# Side-chain replacements in a nanobody against HPr

The surface this nanobody covers is built from two helices and their adjoining loops on a bacterial HPr family phosphocarrier protein. Aspartates and glutamates dominate it, interspersed with arginines and nonpolar residues.

Target sequence: MKAKGQFTIKNELGLHFRAAAMVVRTLADFRAKVSISNGSTVADARSVLDLMTLAAAPGTKVTVEAEGDDAREAVEALGALIDRNFAE

Starting nanobody: QVQLVESGGALVQPGGSLRLSCAASGFTSPPKLLRWYRQAPGKEREWVAGMAVRNSFPSYEDSVKGRFTISRDDARNTVYLQMNSLKPEDTAVYYCNVRTDDDYWGQGTQVTVSS

Backbone model:
Amino acid sequence: MKAKGQFTIKNELGLHFRAAAMVVRTLADFRAKVSISNGSTVADARSVLDLMTLAAAPGTKVTVEAEGDDAREAVEALGALIDRNFAE
Amino acid sequence: QVQLVESGGALVQPGGSLRLSCAASGFTSPPKLLRWYRQAPGKEREWVAGMAVRNSFPSYEDSVKGRFTISRDDARNTVYLQMNSLKPEDTAVYYCNVRTDDDYWGQGTQVTVSS
Repeated sequence: MKAKGQFTIKNELGLHFRAAAMVVRTLADFRAKVSISNGSTVADARSVLDLMTLAAAPGTKVTVEAEGDDAREAVEALGALIDRNFAE
Repeated sequence: QVQLVESGGALVQPGGSLRLSCAASGFTSPPKLLRWYRQAPGKEREWVAGMAVRNSFPSYEDSVKGRFTISRDDARNTVYLQMNSLKPEDTAVYYCNVRTDDDYWGQGTQVTVSS
């Protein structure tokens, strides 16, 4: 199964170290292979260092793509995390 | 021993509503995902709705969005699927799935939407 969603980074610090760590922690509950893209760079969503290469500032639109039997749930969970500003 | 028991499947007319229940017991590892699947005659089993336990955020297959609601009652260890505005296309056996470190499945409950 493949799933995809687009979300906007809104938190003040963007996709910084703590936000990236929360992405990785959220994905611990899922098996899907997940990537996040800013349009020009694609990051492995299970790697904090990869995620930080996106340099996603507030206002950045990112695309979350997932593949696996829980791909839709993974995309929705990351969408919810992003929409609540990484619990900031 | 893990047990998942679905109930609530019935024959209903188009436009009707049903609530499916999935009673869960015997888990030694905490659930991570709560899901409903369905299998129509001659078709593969397909995902209908899911909820990540950590944040209780629901997700739905496009054709049921706005009509179906997944929920849970932790006190009863039960997962629900509220199905409104039912269509003949919703006719299927509905299966509960719970993921821990493993996947567990119920036996299914038949939903038939016909005039």

Numbering runs sequentially along each chain, without an antibody scheme. All structures and binding effects here come from computation, not experiment. Each variant is compared with the parent sequence, the best design up to that point. Residues belong to the nanobody unless identified as the target's.

## Alanine in place of Gly50

Gly50, in CDR2, only grazes the target's Glu73. With alanine here, the variant ranks far lower and is discarded. No reliable bound arrangement emerges, suggesting that even a methyl group is too much, or that the backbone needs glycine's freedom.

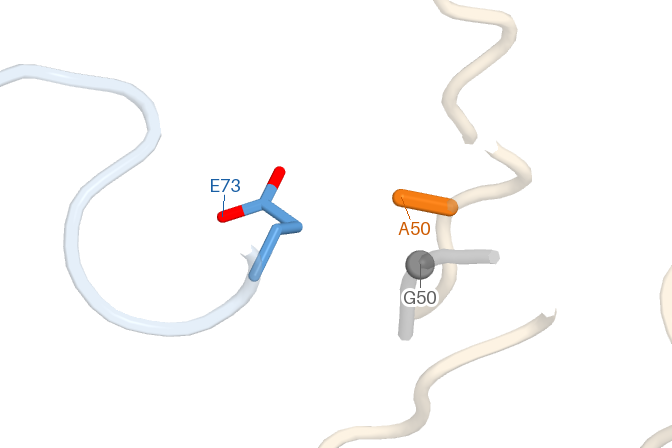
Alanine in place of Gly50 near target Glu73, with the old residue gray, the new one orange and the target blue. Here and below, any dashes link polar atoms that lie close in one sampled model; the text counts only contacts that most of the models share.

## Glutamate in place of Asp102, phenylalanine in place of Asp103

In CDR3, Asp102 brushes the target's Arg31, while Asp103 forms a salt bridge with it, close to the like-charged target Asp69. The pair of replacements is predicted to be harmful and is dropped. Glu102 stays peripheral, and Phe103 rests against target Asp69. Losing the bridge may matter, but neither replacement is isolated.

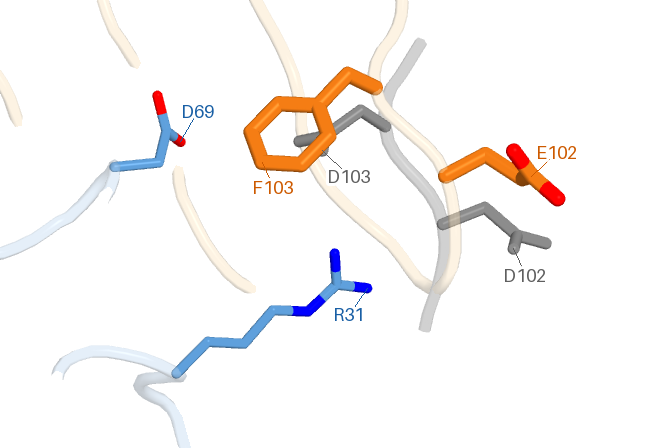
The replacements at 102 and 103, with target Arg31 and Asp69.

## Histidine in place of Phe57, arginine in place of Asp101

Phe57 of CDR2 lies against the target's Glu76 and Ala80, and Asp101 of CDR3 has a backbone hydrogen bond with target Arg31. The modelled interaction gets stronger, and both replacements enter the parent sequence. His57 meets target Ala77, and Arg101 keeps the backbone bond. Nearby, Arg54 and Ser59 gain hydrogen bonds to target Thr26 and Glu76, respectively. Either a more polar ring or a more positive charge could suit this acidic surface.

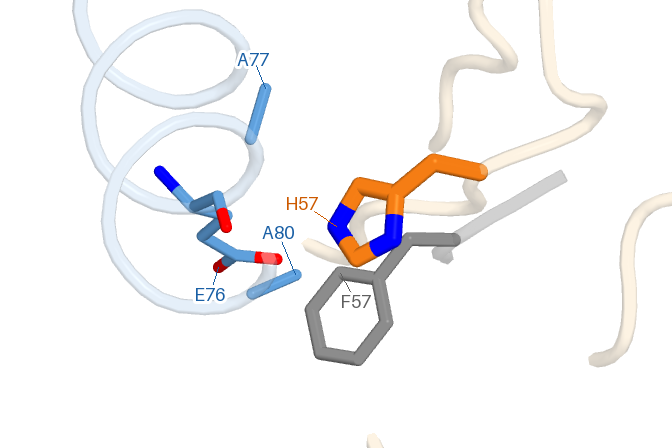
Histidine in place of Phe57, with target Glu76, Ala77 and Ala80.

## Tryptophan in place of Asn55

Asn55, in CDR2, just reaches the target's Arg84. Tryptophan is predicted to be harmless but no real help, so the parent sequence stands. The indole settles against target Thr26, while Arg54 loses its hydrogen bond to that threonine and His57 leaves target Ala77. Gains and losses may cancel.

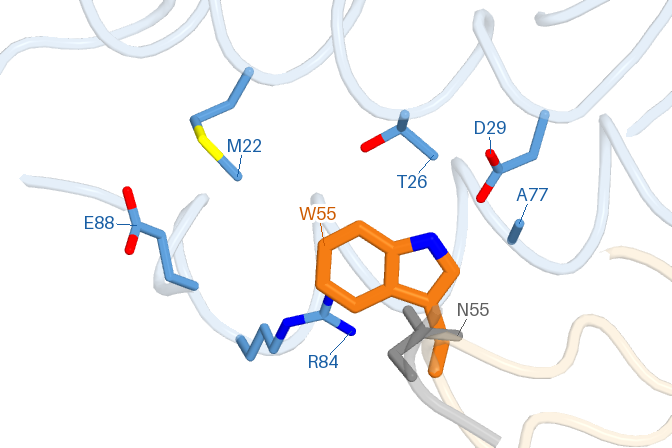
Tryptophan in place of Asn55, with target residues including Thr26, Ala77 and Arg84.

## Serine in place of Arg54

Arg54 of CDR2 lies along the target's Asp29 in a salt bridge and hydrogen-bonds to target Thr26, despite the positive target Arg25 nearby. The serine variant ranks lower and is not kept. Serine manages a hydrogen bond to target Asp29, probably a poor substitute for a charge pair.

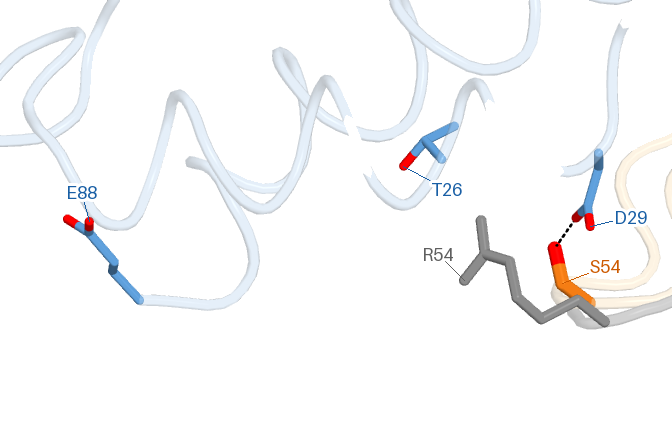
Serine in place of Arg54, with target Thr26, Asp29 and Glu88.

## Methionine in place of Arg54, isoleucine in place of Arg101

Arg54 engages the target's Thr26 and Asp29, while Arg101 has its backbone bond with target Arg31. The modelled interaction gets weaker, and both arginines stay. Met54 hardly reaches either partner, whereas Ile101 preserves the backbone bond. Lost positive charge is a plausible cause, at either position or both.

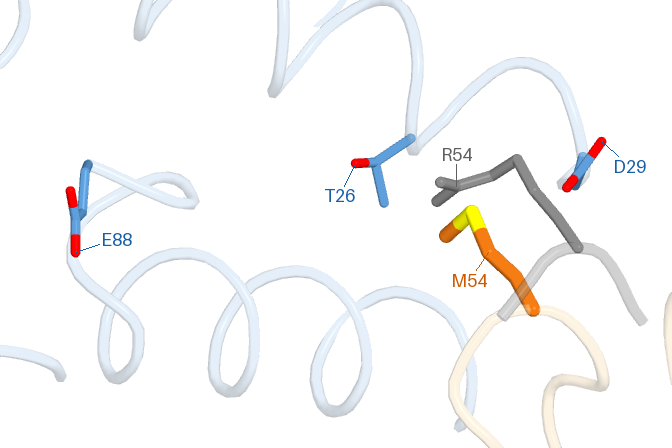
Methionine in place of Arg54, with target Thr26, Asp29 and Glu88.

## Isoleucine in place of Pro58

Pro58, in CDR2, has only marginal contact with the target's Glu76. Isoleucine is predicted to be harmful, so proline remains. The new residue is just as marginal, leaving the result unexplained by contacts. Proline's rigid ring may help shape the loop.

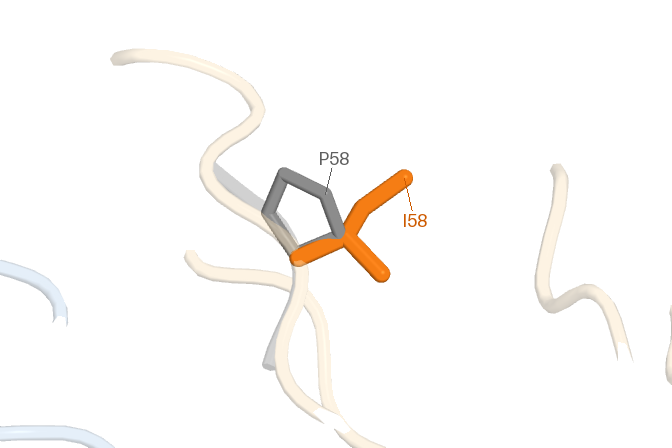
Isoleucine in place of Pro58, with no target residue near enough to draw.

## Serine in place of Arg54, phenylalanine in place of His57

In the parent sequence, Arg54 holds the target's Thr26 and Asp29, and His57 touches target Ala77. This variant ranks far lower and is set aside. Ser54 again hydrogen-bonds to target Asp29, Phe57 sits on target Ala80, and Ser59 loses its contacts with target Glu73 and Glu76. The drop exceeds that with serine alone, which suggests that histidine contributes at 57.

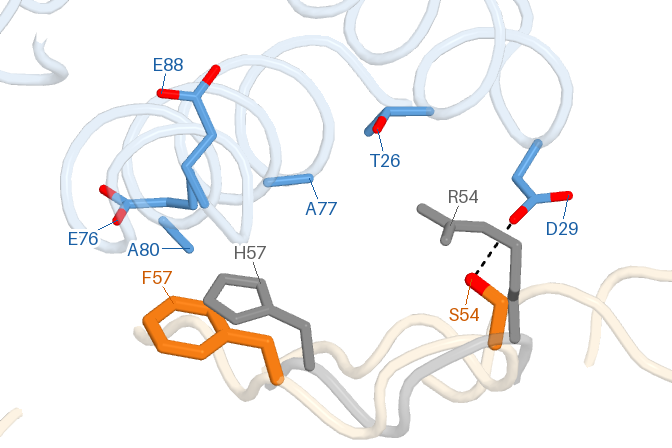
The replacements at 54 and 57, with target residues including Asp29, Ala77 and Ala80.

## Asparagine in place of Asp103

Asp103 pairs with the target's Arg31 while sitting near target Asp69. With the neutral amide, the modelled interaction gets weaker, and aspartate is retained. Asn103 scarcely contacts either residue, and Arg35 loses its salt bridge to target Glu73. Since asparagine is similar in size, the attraction to target Arg31 seems to outweigh any repulsion from the neighboring acid.

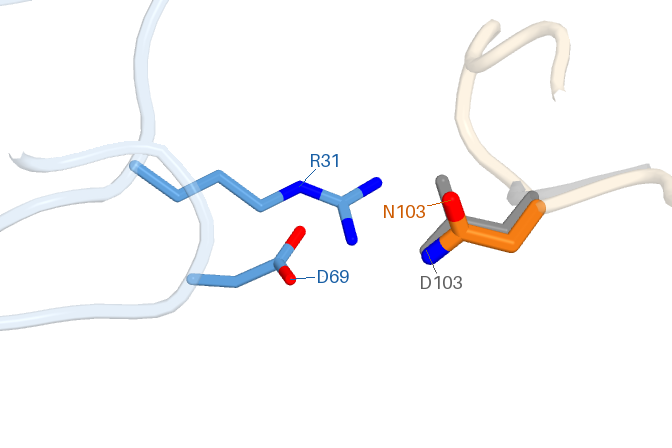
Asparagine in place of Asp103, with target Arg31 and Asp69.

## Arginine in place of Gly50

Gly50 sits just within reach of the target's acidic Glu73. Arginine is predicted to be very harmful and is rejected. The complex has no dependable modelled structure, so a complementary charge apparently cannot rescue a position that already excludes alanine.

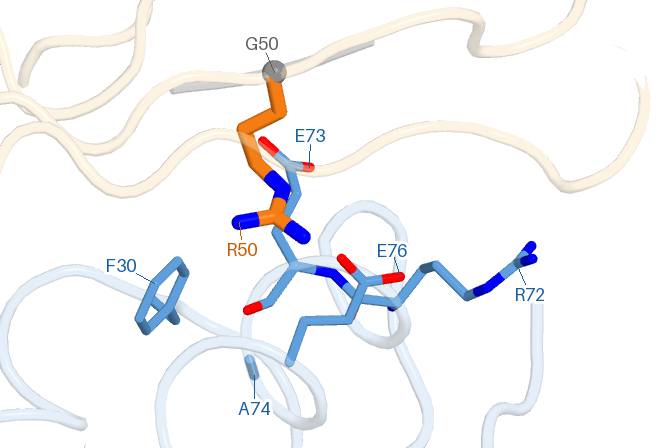
Arginine in place of Gly50, overlaid on the parent's pose, with target residues including Phe30, Glu73 and Glu76.

## Lysine in place of Arg35

Arg35, in CDR1, forms salt bridges with the target's Asp69 and Glu73 and hydrogen-bonds to the backbone of that aspartate. Lysine ranks lower, leaving the parent sequence unchanged. It keeps the backbone bond and still lies against target Glu73, but makes neither bridge. Arginine's broad guanidinium group probably spans these acids better than a single amino group can.

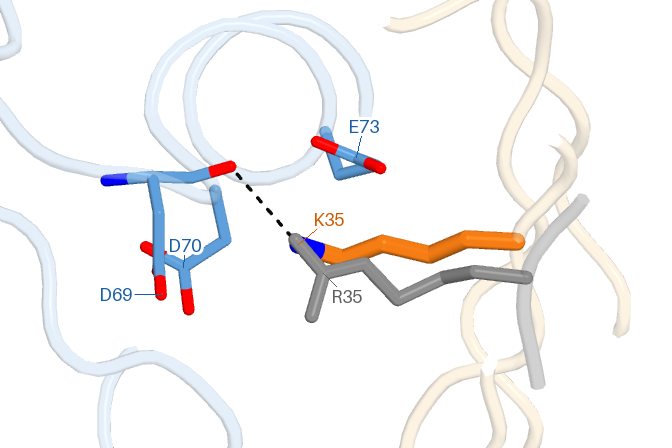
Lysine in place of Arg35, with target Asp69, Asp70 and Glu73.

## Valine in place of Ser59

Ser59 of CDR2 touches the target's Glu73 and hydrogen-bonds to target Glu76. Valine is predicted to be helpful and joins the parent sequence. It gives up the hydrogen bond but fits against target Arg72, Glu73 and Glu76. Charged side chains have nonpolar stems, and covering these may be worth more than an exposed hydrogen bond.

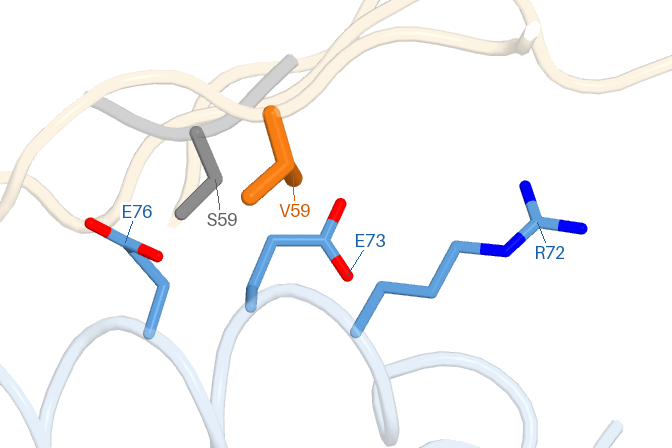
Valine in place of Ser59, with target Arg72, Glu73 and Glu76.

## Lysine in place of Arg54

Arg54 now has a salt bridge to the target's Asp29 and remains near target Arg25. The lysine variant ranks about level, and arginine stays. Lys54 only skims target Asp29. Given the result with serine, positive charge in this region may matter more than a particular bridge.

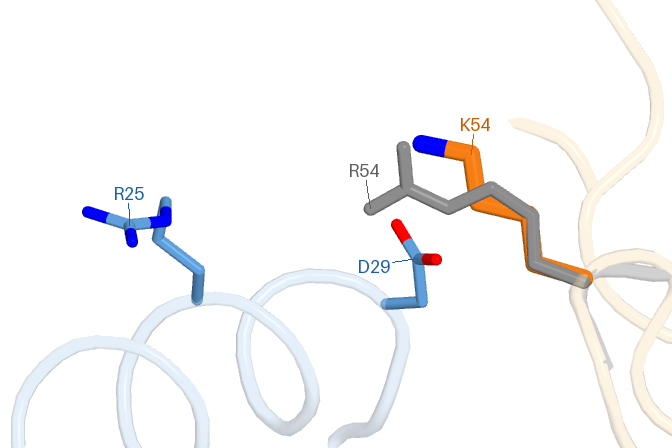
Lysine in place of Arg54, with target Arg25 and Asp29.

## Lysine in place of Gly50

Gly50 still makes only glancing contact with the target's Glu73. With lysine, the modelled interaction gets much weaker, so glycine is kept. Once more, no trustworthy binding mode is found. Small and long side chains fare alike, pointing to a limit of space or backbone shape.

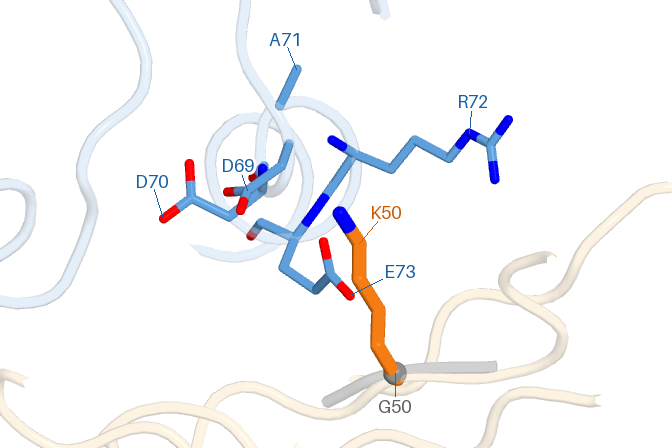
Lysine in place of Gly50, overlaid on the parent's pose, with target residues including Asp69, Asp70 and Glu73.

## Tyrosine in place of Ala52

Ala52, in CDR2, rests against the target's Phe30. Tyrosine ranks higher and is carried forward. It reaches target Thr26, Asp29, Phe30 and Ala77, and hydrogen-bonds to the aspartate. The ring probably fills space between the two helices that alanine leaves empty, while its hydroxyl suits the polar rim.

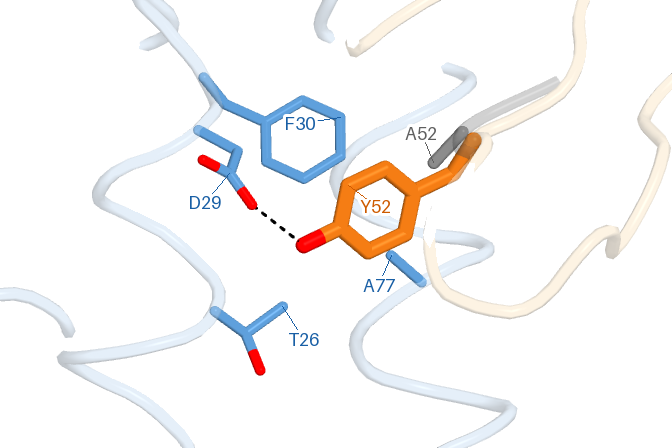
Tyrosine in place of Ala52, with target Thr26, Asp29, Phe30 and Ala77.

## Tryptophan in place of Asn55, alongside Tyr52 and Val59

In this parent sequence, Asn55 brushes the target's Ala77, Ala80 and Arg84. The modelled interaction gets stronger with tryptophan, which is adopted. The indole spreads across target Thr26, Ala77, Ala80, Leu81 and Arg84, a largely nonpolar patch. The same replacement made little difference earlier, so Tyr52, Val59 or both may help position it. A replacement's value can depend on its neighbors.

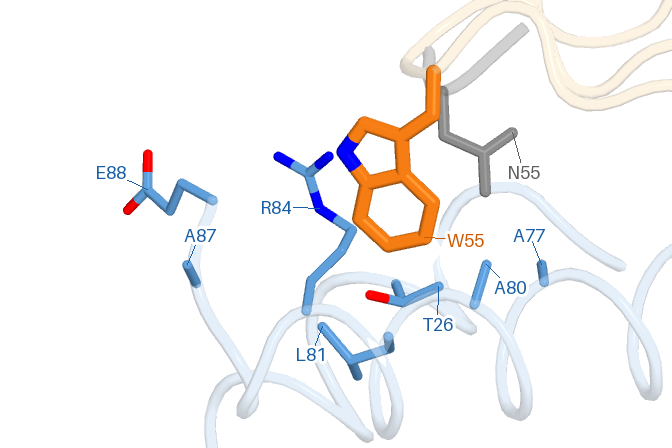
Tryptophan in place of Asn55, with target residues including Thr26, Ala77, Ala80, Leu81 and Arg84.

## Phenylalanine in place of His57

His57 now lies against the target's Glu76 and Ala80. Restoring phenylalanine is predicted to be harmful, and histidine remains. Phe57 keeps both contacts and adds target Ala77, so the extent of contact does not explain the outcome. This isolated replacement supports a preference for histidine, perhaps because a polar ring is a better neighbor for a glutamate.

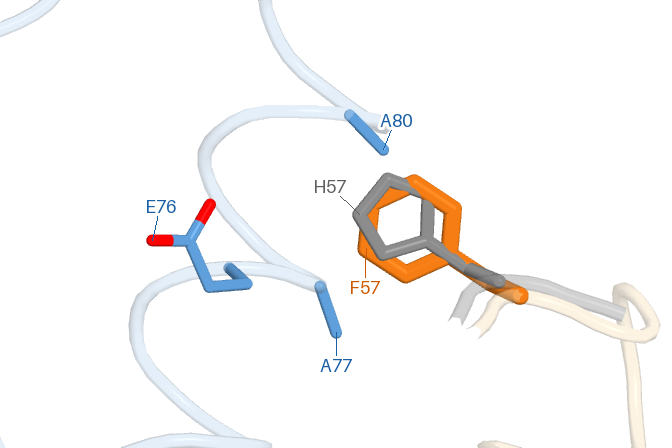
Phenylalanine in place of His57, with target Glu76, Ala77 and Ala80.

## Arginine in place of Tyr52

Tyr52 contacts the target's Thr26, Phe30 and Ala77 and hydrogen-bonds to target Asp29. Arginine ranks far lower and is not adopted. It forms a salt bridge with target Asp29 and still touches target Phe30, but comes near the positive target Arg84. Meanwhile, Trp55 loses target Thr26, Ala80 and Leu81. A new bridge apparently cannot repay the disruption of the aromatic pair.

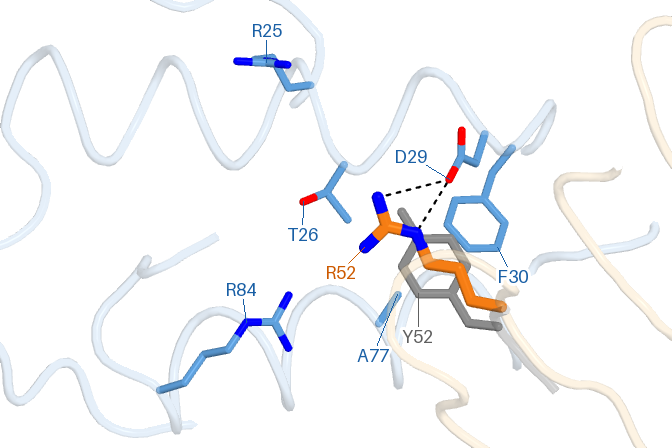
Arginine in place of Tyr52, with target residues including Asp29, Phe30 and Arg84.

## Leucine in place of Arg54

By now, Arg54 has no salt bridge and simply lies near the target's like-charged Arg25. With leucine, the modelled interaction gets weaker, so the parent sequence holds. Leu54 finds no consistent partner, Trp55 loses target Thr26, and His57 loses target Ala80. Arginine's own contacts do not explain this. A long, positive side chain may act through longer-range attraction or by supporting the loop.

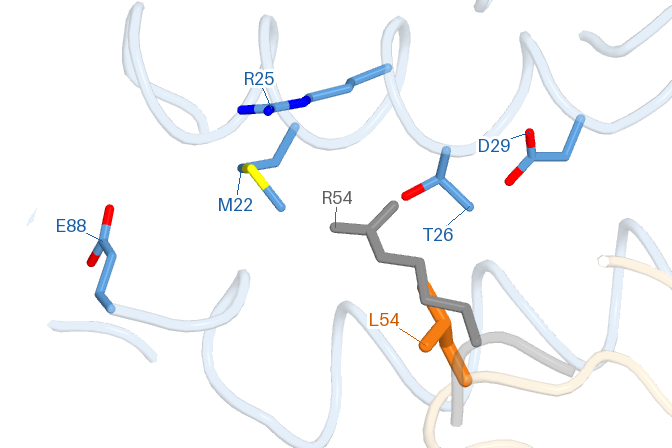
Leucine in place of Arg54, with target residues including Arg25, Thr26 and Asp29.

## The resulting design

The best design carries Tyr52, Trp55, His57, Val59 and Arg101. It ranks far higher than the starting nanobody, and its interface is predicted with confidence.

Final nanobody: QVQLVESGGALVQPGGSLRLSCAASGFTSPPKLLRWYRQAPGKEREWVAGMYVRWSHPVYEDSVKGRFTISRDDARNTVYLQMNSLKPEDTAVYYCNVRTRDDYWGQGTQVTVSS

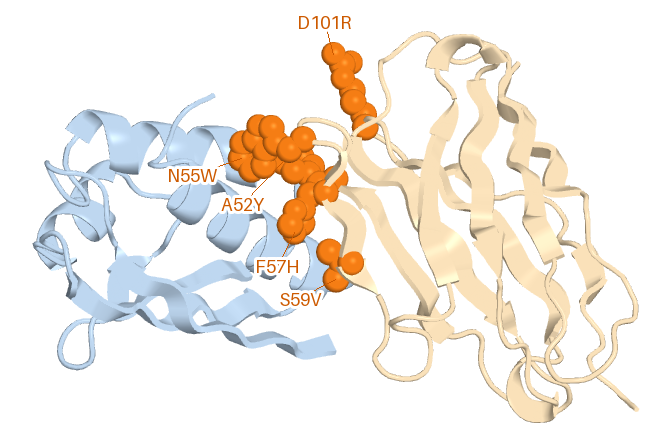
The final complex, with the target pale blue, the nanobody pale orange and the replaced side chains as orange spheres.

## What this target asks of a binder

The predictions favor a CDR2 that covers the target's helices closely. This takes tyrosine at 52, over target Phe30 and bonded to target Asp29, with tryptophan at 55 on the patch around target Ala77, Ala80 and Leu81. Histidine is preferred to phenylalanine at 57, and valine to serine at 59, beside the target's glutamates.

Around this core, the models favor complementary charges. Arg35 pairs with target Glu73, and Asp103 with target Arg31. Position 54 does best with arginine or lysine. Lys32 and Arg99 form salt bridges with the target's aspartates, while Leu33 and framework Trp47 add packing, though none of these is varied. Arg101 interacts through its backbone, and its side chain's contribution is never isolated.

The predictions argue against adding a side chain at Gly50, exchanging Pro58 for isoleucine, using lysine at 35 or neutralizing position 54 or 103. They also disfavor trading the ring at 52 for arginine, even when that creates a salt bridge.